The target was the TRAM domain of tRNA-2-methylthio-N(6)-dimethylallyladenosine synthase from Cupriavidus taiwanensis. Its binding site lay along the C-terminal strand and tail, a neighboring hydrophobic loop and a helix.

Target sequence: QGMVGTVQRILVEGPARKDPTELHGRTENNRVVNFALPGVPQAGRDRLVGQLVDVSITQAFPHSLRGEIVV

Starting nanobody (VHH): EVQLVESGGGLVQPGGSLRLSCAASGFTFSSYAMSWVRQAPGKGLEWIGRIWTDGSTEYNPSLQSLVTISRDNSKNTLYLQMNSLRAEDTATYYCARGGKGPRSLSYWGQGTTVTVSS

All structures and binding outcomes described here were computed, and none was measured. Residues are numbered sequentially along each chain, not by an antibody scheme.

In the starting model, binder framework residues Val37, Leu45, Trp47 and Trp108 gathered around target Val71. The binder's CDR3 loop met target Glu68, while binder Leu105 and Trp108 formed backbone hydrogen bonds with target Ile69 and Pro38, respectively.

## Step 1: Position 100

The mutation p.Lys100Pro replaced a CDR3 lysine that rested against target Glu68 and hydrogen-bonded to it through the backbone. It was predicted to weaken binding and was discarded. No reliable pose emerged, but proline lacks a backbone NH and restricts loop shape, which this version of CDR3 may have tolerated poorly.

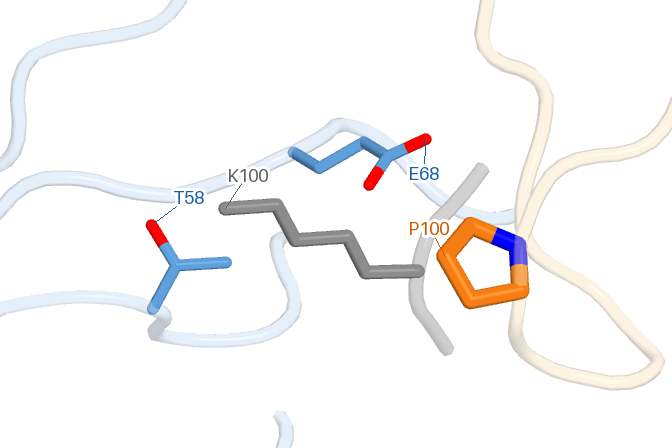
The p.Lys100Pro site, with the old side chain in gray, the new one in orange, and target Thr58 and Glu68 in blue. Each close-up shows one of several predicted models, with close polar atoms joined by dashes; the description keeps to bonds found in a majority of the models.

## Step 2: Position 101

In CDR3, p.Gly101Tyr put an aromatic ring where glycine had only grazed target Glu68. Computed binding was essentially unchanged, so the starting design remained the running best. The tyrosine lay against target Gly5, Ser56 and Thr58, but binder Lys100 lost its packing against target Glu68, perhaps offsetting the gain.

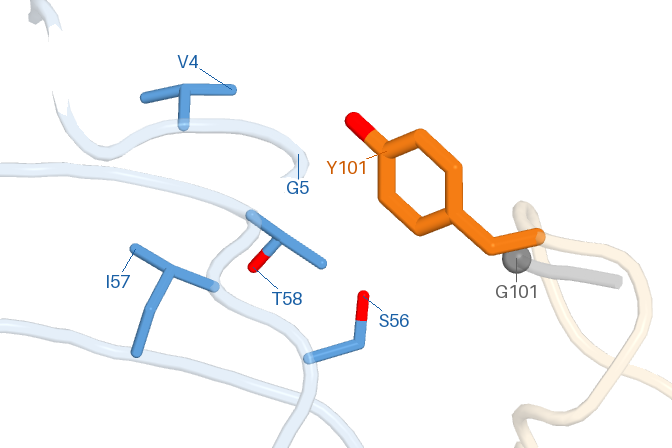
The p.Gly101Tyr site with target Gly5, Ser56 and Thr58.

## Step 3: Positions 99 and 107

This step combined p.Gly99Tyr and p.Tyr107Trp in CDR3. The glycine had brushed target Glu68, and the tyrosine had leaned on target Pro38. The calculation strongly disfavored the pair, and neither was kept. The variant could not be placed confidently; added bulk at either position may have been responsible.

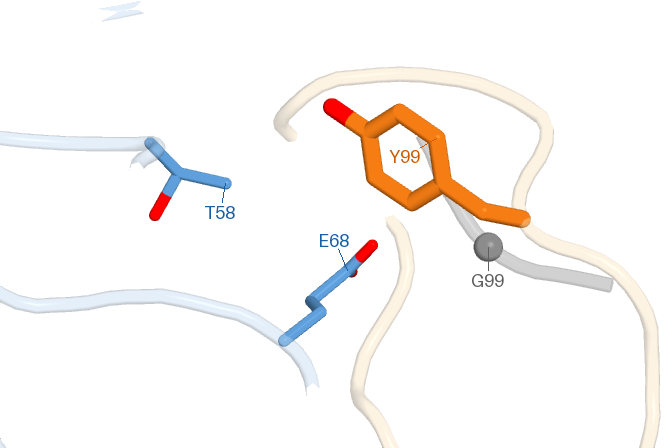
The p.Gly99Tyr mutation overlaid on the earlier pose, with target Thr58 and Glu68.

## Step 4: Positions 103 and 107

Two CDR3 side chains shrank through p.Arg103Gly and p.Tyr107Thr. The arginine had lightly touched target Ile69, Val70 and Val71, while the tyrosine covered target Pro38. Computed binding fell sharply, and the pair was dropped. Without a dependable pose, a looser loop and lost ring packing were both plausible causes.

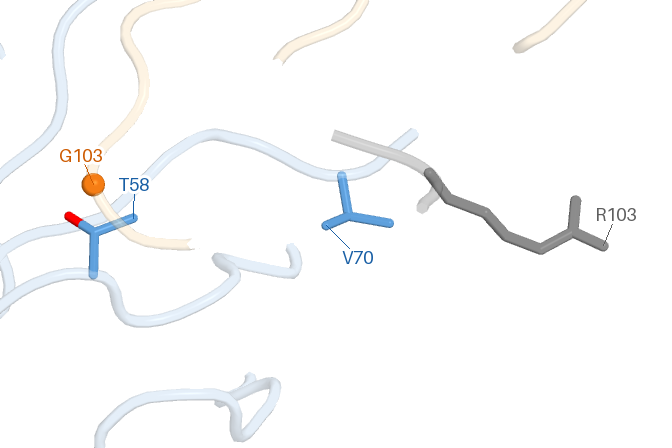
The p.Arg103Gly mutation overlaid on the earlier pose, with target Thr58 and Val70.

## Step 5: Positions 33 and 101

Next, p.Ala33Gly altered a CDR1 residue with no steady target contact, and p.Gly101Ala added a methyl group to the glycine near target Glu68. Together they were predicted to stabilize the complex, giving a new running best.

Binder Gly33 stayed out of contact, and Ala101 only skimmed target Ser56 and Glu68. Binder Leu45 gained packing against target Ile69, while binder Lys100 lost its packing against target Glu68. A shift in loop conformation could explain the gain, although neither mutation was tested alone.

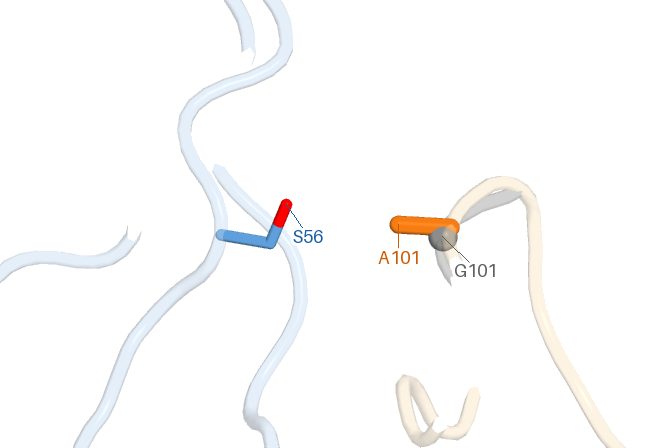
The p.Gly101Ala site with target Ser56.

## Step 6: Position 101

With p.Ala101Tyr, the alanine beside target Ser56 and Glu68 gave way to a large ring. This was predicted to be harmful, so alanine stayed. Tyrosine again reached target Gly5, Ser56 and Thr58, suggesting that covering this rather polar patch offered little.

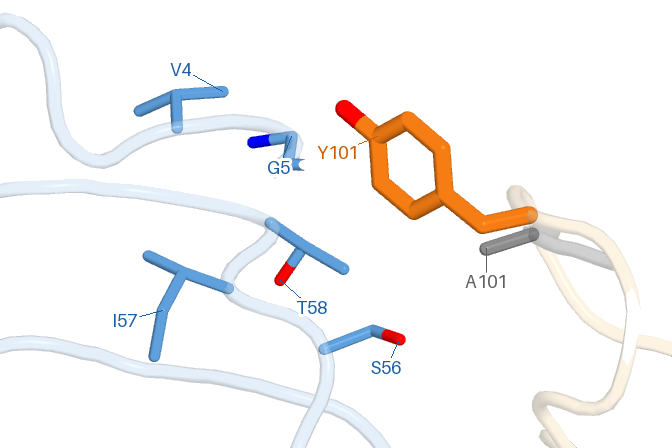
The p.Ala101Tyr site with target Gly5, Ser56 and Thr58.

## Step 7: Position 98

The mutation p.Gly98Asp introduced a charge at a CDR3 position with no lasting target contact. Computed binding went down, and glycine was retained. Aspartate made no steady contact either, but the backbone hydrogen bond from binder Lys100 to target Glu68 disappeared, possibly because the loop was distorted.

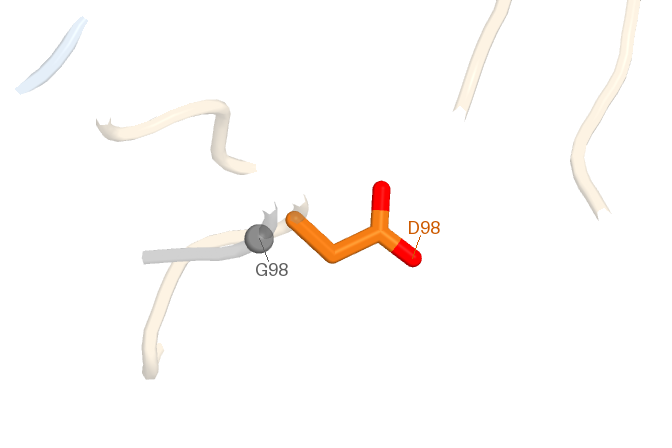
The p.Gly98Asp site, with no target residue close enough to draw.

## Step 8: Position 105

In p.Leu105Phe, a ring replaced the CDR3 leucine that touched target Val71 and paired its backbone with target Ile69. The change was predicted to destabilize the complex greatly and was rejected. No trustworthy pose remained. Although also hydrophobic, phenylalanine may have been too large and rigid to let the two backbones meet.

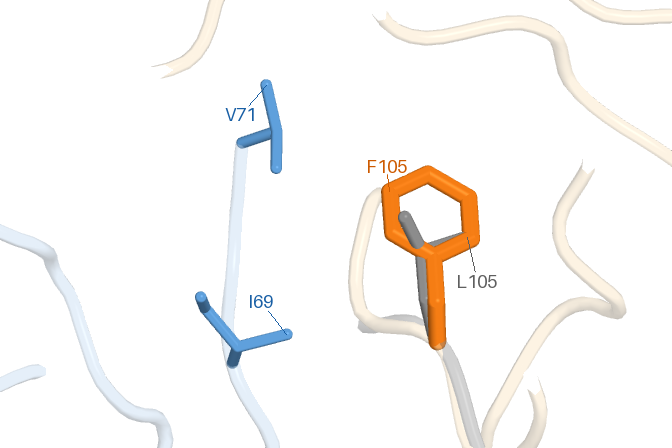
The p.Leu105Phe site with target Ile69 and Val71.

## Step 9: Position 100

The mutation p.Lys100Pro recurred, now in the binder carrying Gly33 and Ala101, where lysine retained only its backbone hydrogen bond to target Glu68. This time it was predicted to strengthen binding, and it joined the running best.

Proline made only slight contact with target Glu68, but binder Ser106 gained a hydrogen bond to that residue. With the lysine's packing already gone, there was perhaps less to lose by stiffening the loop. The same mutation thus had opposite predicted effects in two backgrounds.

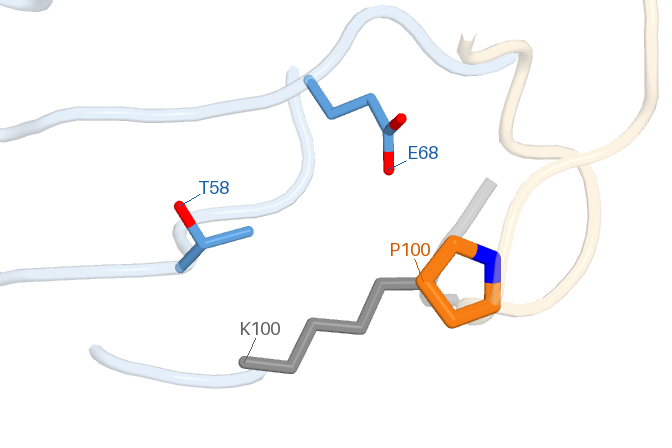
The p.Lys100Pro site with target Thr58 and Glu68.

## Step 10: Positions 99 and 100

The pair p.Gly99Ser and p.Pro100Asp changed two residues at the fringe of target Glu68. It was predicted to be very harmful and was set aside. The pose was uncertain, leaving altered backbone preferences and repulsion between acidic side chains as possible explanations.

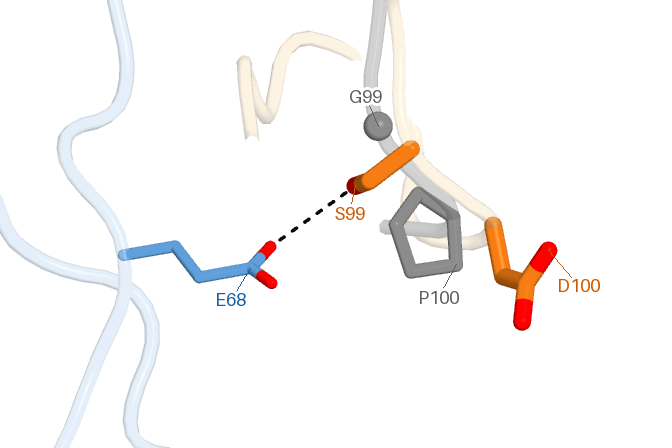
The p.Gly99Ser and p.Pro100Asp sites with target Glu68.

## Step 11: Position 106

Through p.Ser106Met, the CDR3 serine hydrogen-bonded to target Glu68 became a longer, nonpolar residue. Computed binding dropped steeply, so serine was kept. Methionine merely brushed target Pro38 and Glu68, and binder Trp108 lost its packing against target Pro38. The substitution apparently both removed a polar bond and disturbed a neighbor.

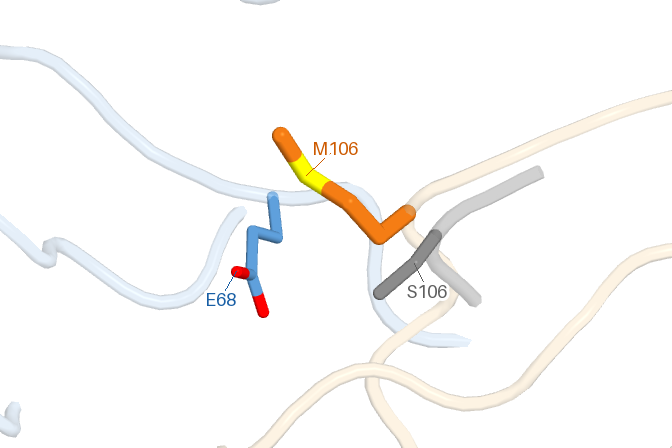
The p.Ser106Met site with target Glu68.

## Step 12: Position 106 again

The mutation p.Ser106Ala removed just the hydroxyl from the serine bonded to target Glu68. It too was strongly disfavored by the calculation and discarded. No reliable pose was found, but losses with both a small and a large replacement pointed to the hydroxyl as the important feature.

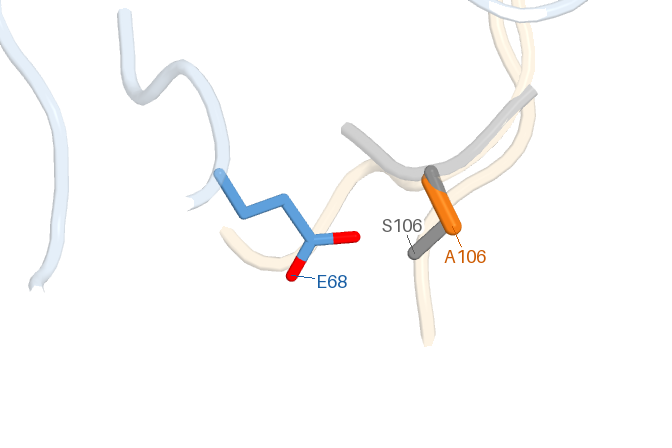
The p.Ser106Ala mutation overlaid on the earlier pose, with target Glu68.

## Step 13: Position 103

Next came p.Arg103Ser. By now the arginine lay against target Val70 and Val71 and hydrogen-bonded to the latter's backbone through both its main chain and side chain. Serine was predicted to weaken binding severely and was not adopted. Its placement was uncertain, but such a short side chain probably could not match arginine's reach along the target's tail.

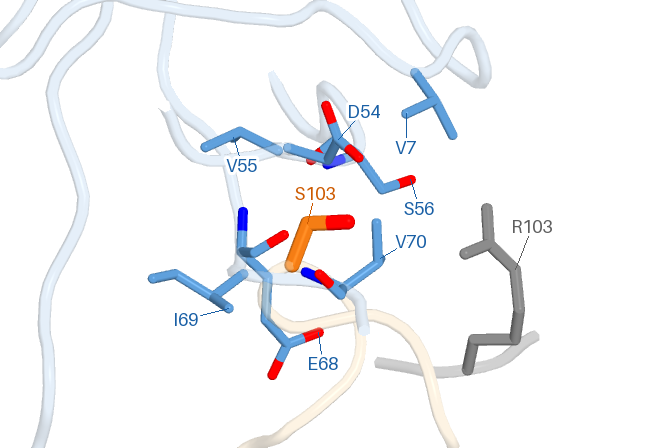
The p.Arg103Ser mutation overlaid on the earlier pose, with target residues including Asp54, Glu68, Ile69 and Val70.

## Step 14: Positions 99 and 101

Here p.Gly99Asn and p.Ala101Tyr enlarged residues in glancing contact with target Glu68 and Ser56, respectively. Computed binding went far down, leaving the running best unchanged. No convincing pose emerged. Tyrosine had already been disfavored against alanine, so the asparagine's share of the loss was unclear.

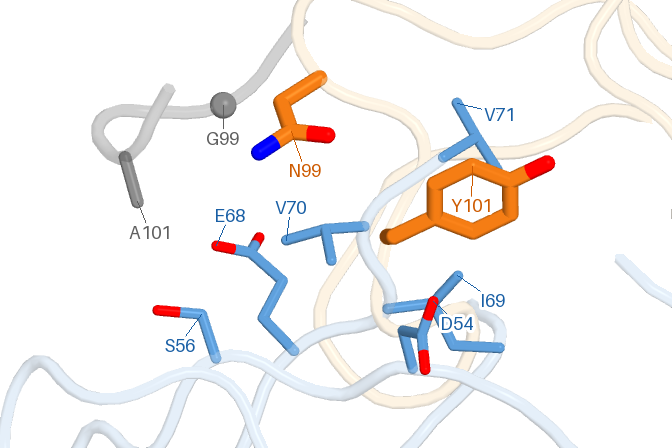
The p.Gly99Asn and p.Ala101Tyr mutations overlaid on the earlier pose, with target Asp54, Ser56 and Glu68 through Val71.

## Step 15: Positions 100 and 107

This step joined p.Pro100Leu, at the edge of target Glu68, with p.Tyr107Phe, at the ring resting on target Pro38. The combination was predicted to destabilize the complex markedly and was dropped. With no dependable pose, the loss of proline's rigidity could not be separated from that of tyrosine's hydroxyl.

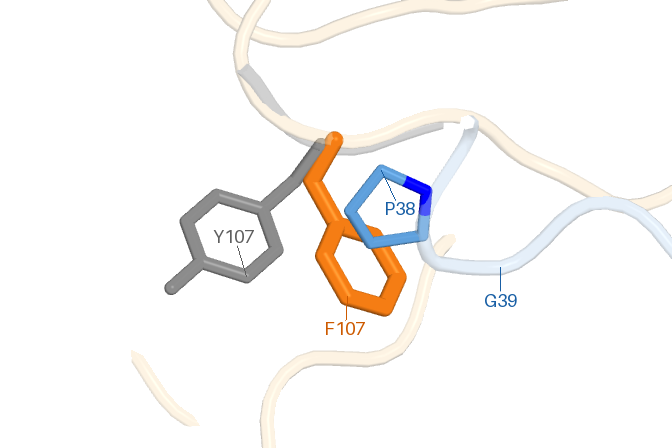
The p.Tyr107Phe site with target Pro38 and Gly39.

## Step 16: Position 101

The mutation p.Ala101Ser added a hydroxyl to the alanine that just reached target Ser56. The calculation disfavored it heavily, and alanine remained. Serine had no steady target contact, but so small a difference in contacts did not explain the size of the loss.

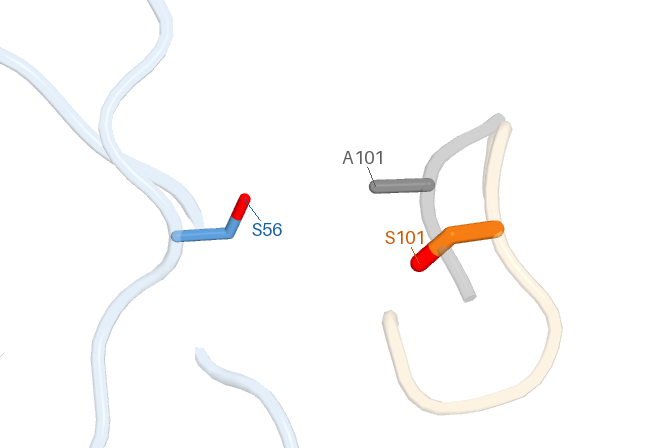
The p.Ala101Ser site with target Ser56.

## Step 17: Position 100

Now p.Pro100Asp was tested alone, replacing the proline that grazed target Glu68. It was predicted to weaken binding greatly, so proline stayed. Aspartate restored a backbone hydrogen bond to target Glu68 but brought two negative charges together. Binder Ser106 lost its bond to that glutamate, and binder Arg103 lost its backbone pairing with target Val71. Repulsion and a less constrained loop were likely contributors.

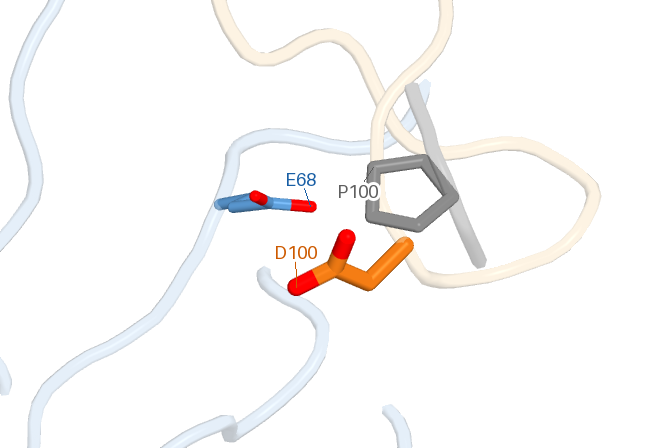
The p.Pro100Asp site with target Glu68.

## Step 18: Position 52

In CDR2, p.Trp52Glu exchanged an aromatic residue with no steady target contact for an acidic one. Computed binding went up, and the variant became the running best. Glutamate also stayed out of contact, so the effect was presumably indirect.

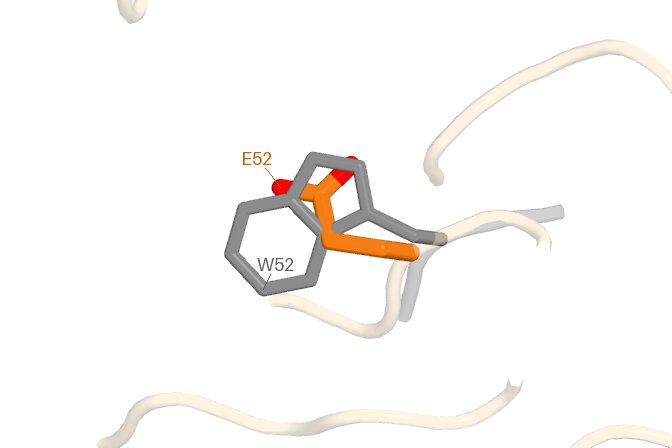
The p.Trp52Glu site, with no target residue close enough to draw.

## The resulting design

The best design overall carried p.Ala33Gly, p.Trp52Glu, p.Lys100Pro and p.Gly101Ala. It was strongly favored by the calculation over the start, and its interface was predicted with confidence.

Final sequence: EVQLVESGGGLVQPGGSLRLSCAASGFTFSSYGMSWVRQAPGKGLEWIGRIETDGSTEYNPSLQSLVTISRDNSKNTLYLQMNSLRAEDTATYYCARGGPAPRSLSYWGQGTTVTVSS

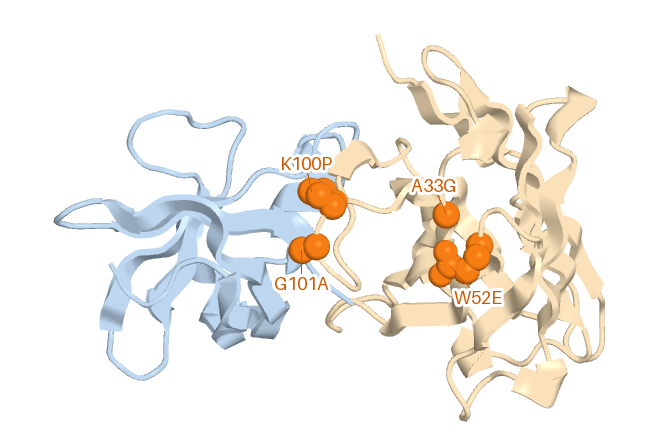
The final complex, with the target in pale blue, the binder in pale orange and the changed side chains as orange spheres.

The predictions favored a hydrophobic framework face against this target. Binder Val37 and Trp47 met target Val71, binder Leu45 met target Leu48 and Ile69, and binder Trp108 spanned target Leu37, Pro38, Val40 and Ile69. Nearby, binder Gln39 and Tyr94 hydrogen-bonded to target Arg47, as did the backbones of binder Gly42 and Gly44 to target Gln51. These framework roles were modelled but never tested by mutation.

In CDR3, the predictions favored a long arginine at 103 along the target's tail, leucine rather than phenylalanine at 105 for pairing with its strand, and a serine hydroxyl at 106 for target Glu68. Binder Tyr107 covered target Pro38, although it was changed only in double mutants, as was binder Gly99.

The predicted gains came from residues with little or no target contact: Gly33 together with Ala101, Pro100 in that background, and Glu52. The changes to avoid in the binder were aspartate at 98 or 100, tyrosine or serine in place of Ala101, and loss of the side chains that hydrogen-bonded to the target's C-terminal strand and tail.